Side-chain changes in a minibinder for a Pseudomonas aeruginosa fimbrial protein

The target is a fimbrial protein from Pseudomonas aeruginosa: EGTAFARSEGASALASVNPLKTTVEEALSRGWSVKSGTGTEDATKKEVPLGVAADANKLGTIALKPDPADGTADITLTFTMGGAGPKNKGKIITLTRTAADGLWKCKSDQDPQFIPKGCS

The starting binder is a 63-residue minibinder: MSEEKRRRVEELDRIFDAVIEALTELYEELRRRVGGENTAELYRDYISGVGIAAAIYRYLAEQ

Predicted complex (target, then binder):
Amino acid sequence: EGTAFARSEGASALASVNPLKTTVEEALSRGWSVKSGTGTEDATKKEVPLGVAADANKLGTIALKPDPADGTADITLTFTMGGAGPKNKGKIITLTRTAADGLWKCKSDQDPQFIPKGCS
Amino acid sequence: MSEEKRRRVEELDRIFDAVIEALTELYEELRRRVGGENTAELYRDYISGVGIAAAIYRYLAEQ
Repeated sequence: EGTAFARSEGASALASVNPLKTTVEEALSRGWSVKSGTGTEDATKKEVPLGVAADANKLGTIALKPDPADGTADITLTFTMGGAGPKNKGKIITLTRTAADGLWKCKSDQDPQFIPKGCS
Repeated sequence: MSEEKRRRVEELDRIFDAVIEALTELYEELRRRVGGENTAELYRDYISGVGIAAAIYRYLAEQ
């Protein structure tokens, strides 16, 4: 009913941004920046695109902050569930990379029972 | 909810989480191999797969 539906939306939202951490880390490991959007990397600017359209998942939208991100400040990847059902509509899953230690944490402002595993 | 149903839902949750994790790992491996040229299309396919898994999970969880 409402619980399984809302939980599956959280999992889908997390799945939309979770793999993008790898793209961020690969760019930073080369001393390059990551930027939003699609396309090919730009060796002149030393930029790697996330490689996804912000609206590829109809549940919501992806954002990268800062954009571009070079790892000198904290980085967030967010999924705003603007297209979700009533229990999750407008809720945000945020993956944050802390510049100081390079560790990622997942936070969600969903009702606790709908927060996907791996976030808090 | 009965104890047996609670165990079934917990097992289903575990299976669903494992499926999502496996899809993510396959997508990440594929992206590493093909590079940036096809990433947008591959991502859309990945998202479609996540949606199918979520739909199956929802039907099973509601039984």

The site follows a helical stretch of the target, where the small side chains of Ala4, Ser8, Ala11, Ser12, Ala15 and Ser16 lead to Pro19 and Thr23, with loop residues such as Gly51 and Asn57 alongside. The binder covers it with two helices. All structures and binding effects here are computed, and confirming them would take experiments. Each mutant of the binder is compared with the parent, the best design up to that point.

What happens with glutamine in place of Tyr46 and leucine in place of Ala61? Predicted affinity decreases sharply. In the parent's second helix, Tyr46 hydrogen-bonds to the backbone of target Ala15 and rests against that residue and Pro19, while binder Ala61 only grazes target Ala4. The mutant cannot be placed reliably on the target. Losing the ring is a plausible cause, but the two mutations are not separated.

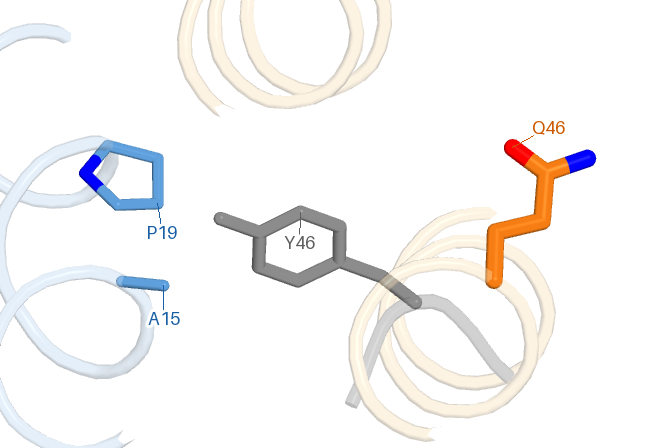
Glutamine (orange) in place of Tyr46 (gray) is laid onto the parent's pose beside target Ala15 and Pro19 (blue). Dashes in these pictures mark polar contacts in a single prediction; the discussion ignores those that don't recur across predictions.

How does proline in place of Gly36 fare? It is predicted to boost binding greatly, and this mutant becomes the parent. Glycine has no lasting contact, whereas proline meets target Glu41, and binder Tyr57 gains contact with target Ser8. Sitting near the beginning of the second helix, the rigid proline may also steady the backbone.

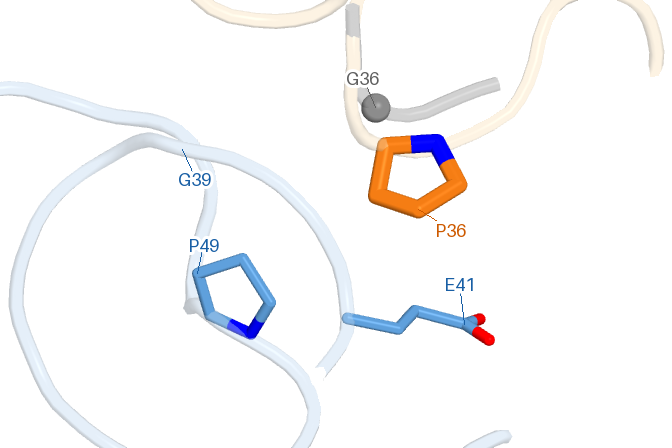
Proline in place of Gly36 is shown with target Gly39, Glu41 and Pro49.

What about leucine in place of Glu28 and asparagine in place of Thr39? Predicted affinity increases, and both mutations are carried forward. On the first helix, leucine keeps glutamate's contact with target Pro19 and adds Thr22, while asparagine touches target Gly51 more lightly than threonine does. A nonpolar side chain may suit the proline ring and threonine methyl group, though neither mutation can be credited alone.

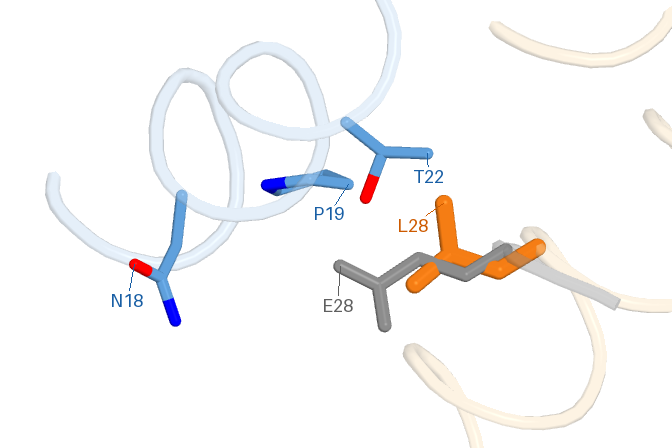
Leucine in place of Glu28 is shown with target Asn18, Pro19 and Thr22.

Does isoleucine in place of Val50 matter? Predicted affinity holds about level, so the parent stays. Both side chains reach from the second helix to target Ser12 and Ala15, and the extra carbon finds no new partner. Elsewhere, binder Arg31 loses its salt bridge to target Glu26.

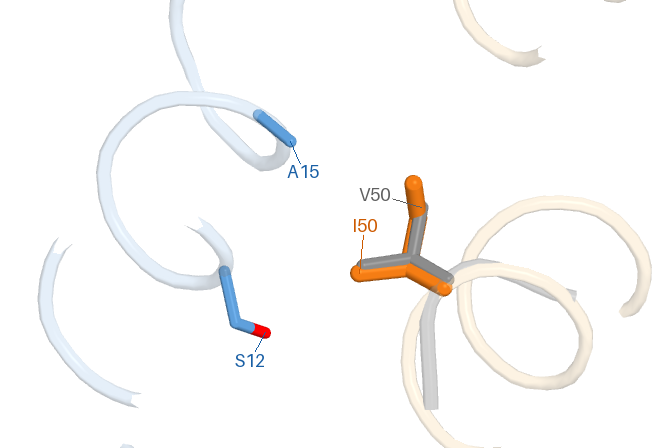
Isoleucine in place of Val50 appears with target Ser12 and Ala15.

What comes of lysine in place of Leu28 and valine in place of Ile47? Predicted binding is essentially unchanged, and neither is kept. Lysine retains target Pro19 but loses Thr22, and the shorter valine retains target Asn57 but loses Ser16. Binder Arg31 trades its bonds to target Thr23 and Glu26 for one to the backbone of Leu50, and binder Asn39 settles against target Gly51, gains that may offset the losses.

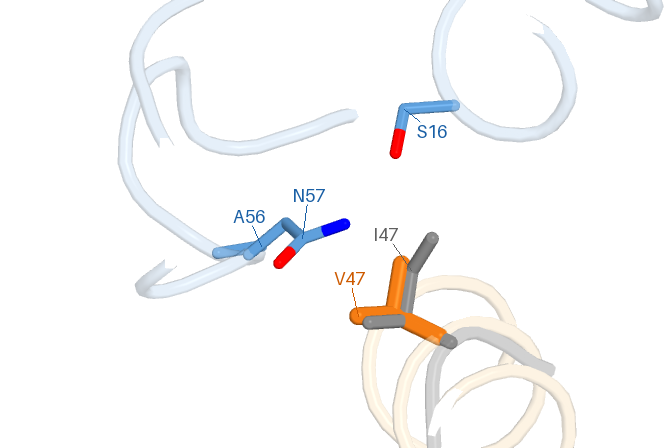
Valine in place of Ile47 appears with target Ser16, Ala56 and Asn57.

How does the binder respond to threonine in place of Arg31 and methionine in place of Tyr46? The pair is predicted to diminish binding severely. Threonine is short and uncharged, unlike the arginine that bonds to target Thr23 and Glu26, and methionine lacks the hydroxyl that tyrosine offers target Ala15. With no dependable model of this complex, either loss could be responsible.

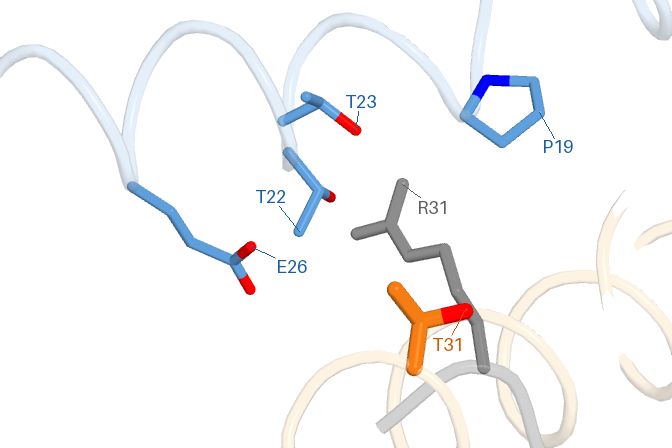
Threonine in place of Arg31 is laid onto the parent's pose beside target Pro19, Thr22, Thr23 and Glu26.

And with glutamate in place of both Leu28 and Tyr46? Predicted affinity decreases steeply. Position 28 gives up target Pro19 and Thr22 and merely brushes Asn18, while position 46 loses its bond to target Ala15 and hardly reaches Pro19. Binder Tyr27 also leaves that proline, and several other contacts rearrange. This largely nonpolar patch probably offers little to two carboxylates.

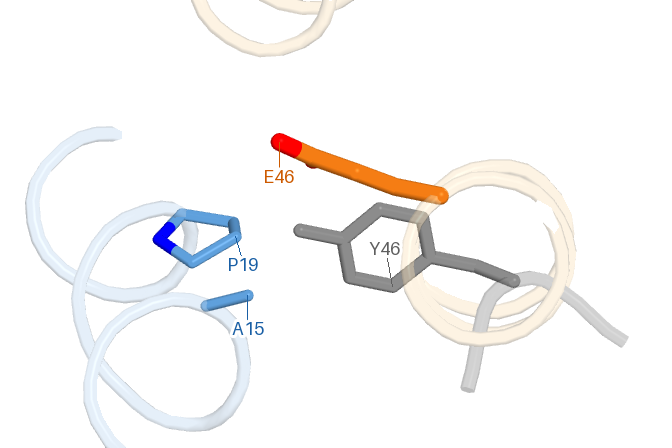
Glutamate in place of Tyr46 is drawn with target Ala15 and Pro19.

What does glutamine in place of both Asn39 and Ile47 do? It is predicted to diminish binding greatly. Where isoleucine lies against target Ser16 and Asn57, glutamine hydrogen-bonds to both and to the backbone of Ala15. However, position 39 slips off target Gly51, binder Ala40 loses its backbone bond to that glycine, and binder Asp13 loses its salt bridge to target Arg7. The new hydrogen bonds may not repay the cost of taking a polar group out of water.

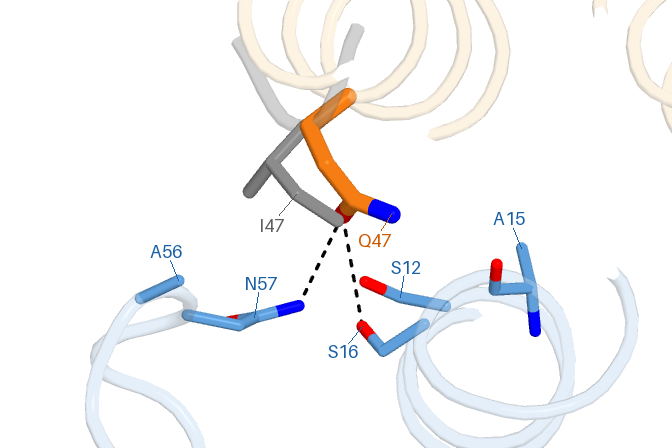
Glutamine in place of Ile47 is drawn with target Ala15, Ser16 and Asn57.

How does leucine in place of Tyr46 compare? There is a large decrease in predicted affinity. Leucine only skims target Ala15 and Pro19 and cannot make the hydrogen bond, and binder Asp13 loses contact with target Arg7. This single mutation suggests that being hydrophobic is not enough here: the site seems to need tyrosine's reach, ring or hydroxyl.

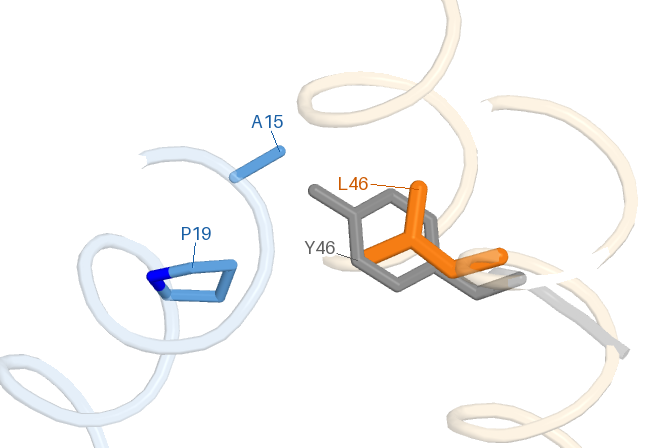
Leucine in place of Tyr46 is shown with target Ala15 and Pro19.

What is the effect of glutamate in place of Tyr57? Predicted affinity decreases markedly. Late in the second helix, the tyrosine covers target Ala4 and Ser8. Glutamate keeps only a faint touch on Ser8, and neighbouring binder Arg58 loses its hold on that serine, hydrogen bond included. A broad ring probably covers these small residues better than a charged group can.

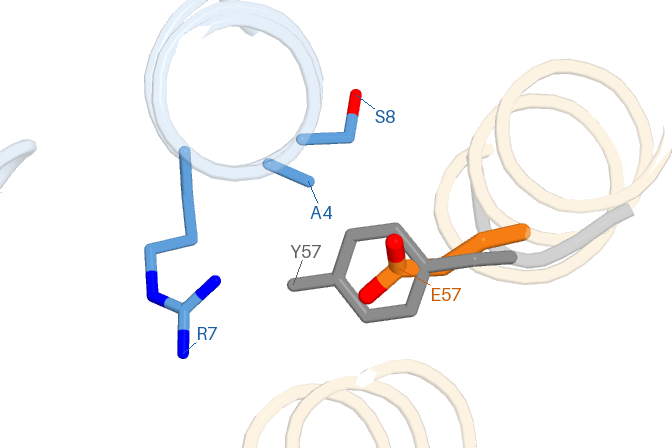
Glutamate in place of Tyr57 is shown with target Ala4, Arg7 and Ser8.

What if the binder has leucine in place of Tyr57 and glycine in place of Ala61? These mutations are predicted to diminish binding. Neither new residue keeps a steady contact around target Ala4 and Ser8, although shifts elsewhere include a salt bridge from binder Asp17 to target Lys117. Leucine may be too short, and glycine may loosen the helix, but their shares are unresolved.

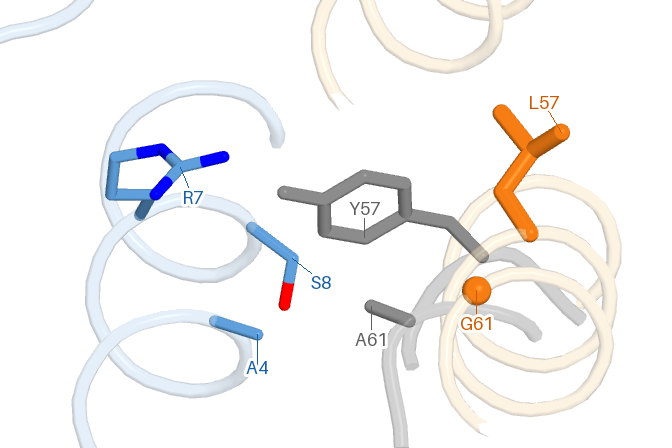
Leucine in place of Tyr57 and glycine in place of Ala61 appear with target Ala4, Arg7 and Ser8.

How do glutamate in place of Tyr43 and tyrosine in place of Val50 perform? Predicted affinity decreases drastically, and the modelled placement is unreliable. The parent's Tyr43 hydrogen-bonds to the backbone of target Ser16 and nestles among Val52, Ala56 and Ile62, a setting unlikely to welcome a charge. A tyrosine at binder position 50 might also crowd target Ser12 and Ala15, where valine and isoleucine both fit.

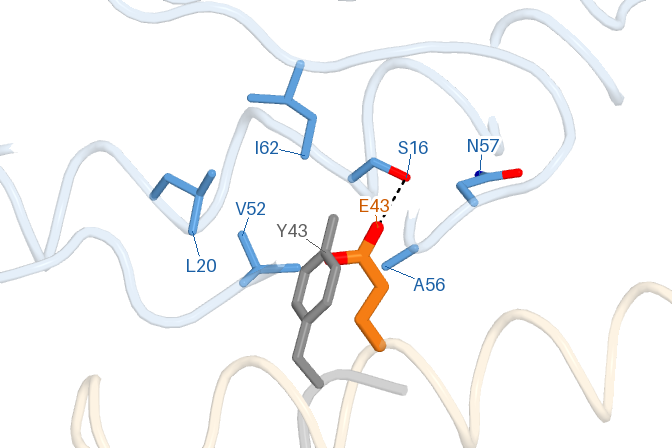
Glutamate in place of Tyr43 appears with target Ser16, Val52, Ala56 and Ile62.

What follows from glutamate in place of Arg58 and alanine in place of Glu62? Predicted affinity hardly moves, and the parent is retained. Despite its opposite charge, glutamate reproduces arginine's contacts with target Phe5 and Ser8, including a hydrogen bond to the serine. Alanine drops a contact with target Glu1. Neither original charge near the binder's end appears essential.

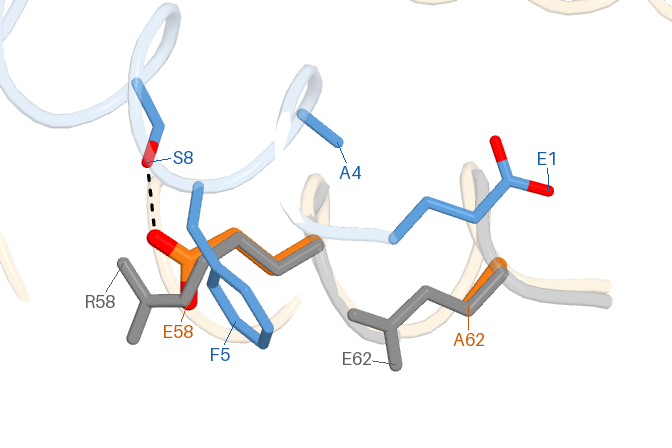
Glutamate in place of Arg58 and alanine in place of Glu62 are drawn with target Glu1, Ala4, Phe5 and Ser8.

What about threonine in place of Phe16 and asparagine in place of Tyr27? Together they are predicted to diminish binding heavily. The first helix loses two rings: threonine does not maintain phenylalanine's contacts with target Ser8 and Ala11, and asparagine scarcely reaches target Pro19, on which tyrosine rests. The backbone bond from binder Ala40 to target Gly51 also goes. Reduced nonpolar coverage is a likely cause, though it cannot be pinned on one position.

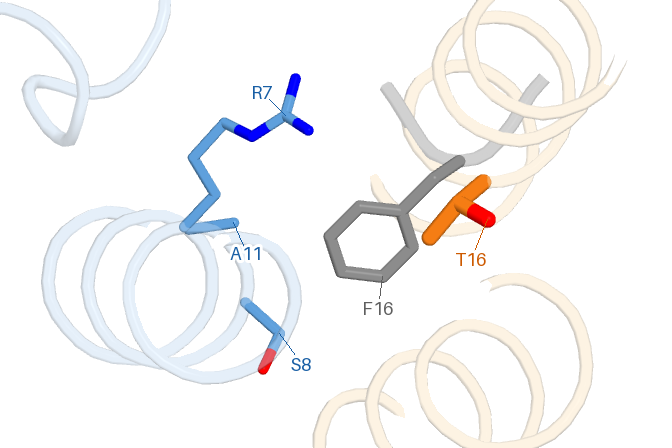
Threonine in place of Phe16 is drawn with target Arg7, Ser8 and Ala11.

What does glutamine in place of Asn39 do alone? Predicted binding stays much the same, and asparagine remains. Either amide just brushes target Gly51. Binder Ala40 loses its backbone bond to that glycine, while binder Pro36 picks up target Thr40. This points to position 47 as the likelier source of trouble in the earlier double glutamine mutant.

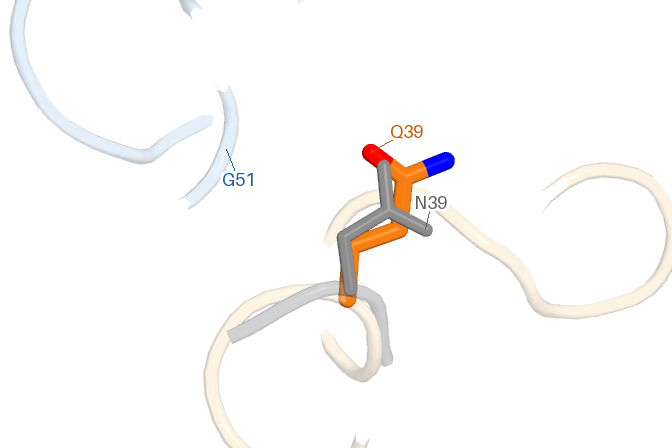
Glutamine in place of Asn39 is shown with target Gly51.

How does a mutant with threonine in place of Tyr46 and glutamine in place of Tyr57 fare? Its predicted affinity decreases greatly. No trustworthy arrangement emerges, so its contacts are unknown. Smaller polar side chains replace the rings over target Ala15 and Pro19 and over target Ala4 and Ser8, and the result agrees with the single mutations at both positions.

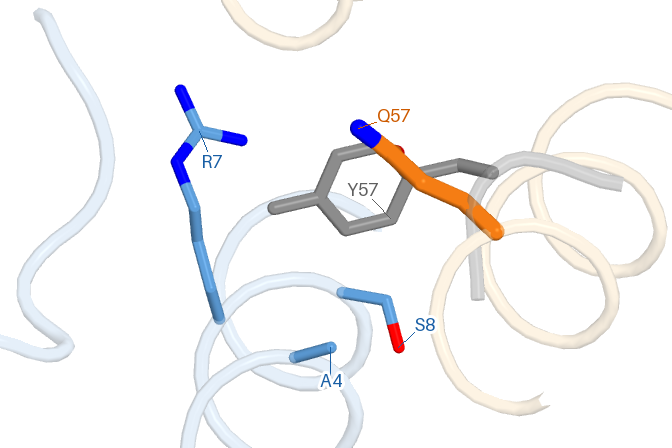
Glutamine in place of Tyr57 is laid onto the parent's pose beside target Ala4, Arg7 and Ser8.

What happens with leucine in place of Phe16 and valine in place of Ala54? The pair is predicted to boost binding, and both are kept. Leucine holds on to target Ser8 but leaves Ala11, which binder Ile20 now covers. Valine sits against target Ser8, which alanine only grazes. Farther away, binder Arg31 switches from target Glu26 to the backbone of Leu50. The two helices may fit the target more snugly, but the mutations' separate contributions are unknown.

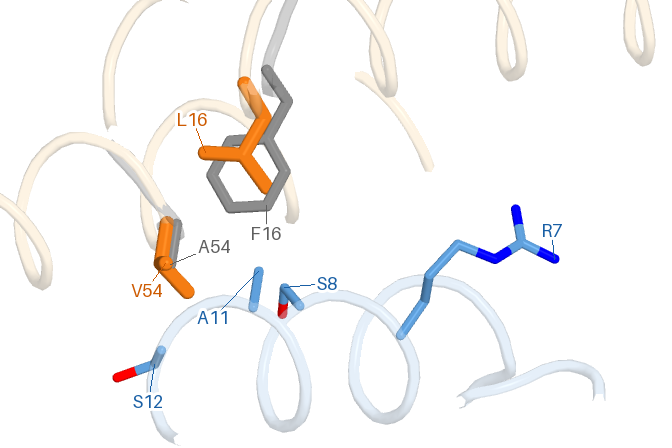
Leucine in place of Phe16 and valine in place of Ala54 appear with target Arg7, Ser8, Ala11 and Ser12.

This mutant is the best design overall, with predicted affinity far above that of the start: MSEEKRRRVEELDRILDAVIEALTELYLELRRRVGPENNAELYRDYISGVGIAVAIYRYLAEQ

It carries leucine in place of both Phe16 and Glu28, proline in place of Gly36, asparagine in place of Thr39 and valine in place of Ala54, and its interface is modelled with confidence.

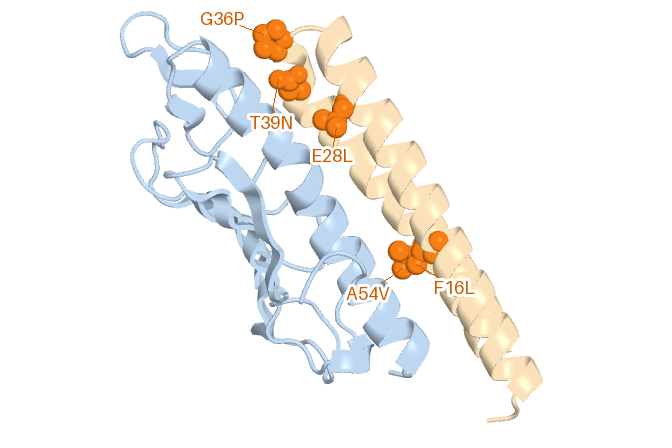
The final complex has the target in pale blue and the binder in pale orange, with side chains that differ from the start as orange spheres.

What does this target want from a binder? The predictions favor tyrosines along the second helix: Tyr46 over target Ala15 and Pro19, Tyr57 over target Ala4 and Ser8, and, on less direct evidence, Tyr43 against target Ser16 and its nonpolar neighbours. Binder Tyr43 and Tyr46 combine broad contact with hydrogen bonds to the target's backbone. Around these rings, the predictions favor branched nonpolar side chains at binder positions 16, 28, 47, 50 and 54, mostly judged from paired mutations. Proline at 36 gives the clearest single gain, while positions 39, 58 and 62 tolerate some variation.

The changes to avoid, by these predictions, are exchanging the interface tyrosines for smaller or charged residues and, probably, putting a polar side chain at binder position 47, even one that adds hydrogen bonds.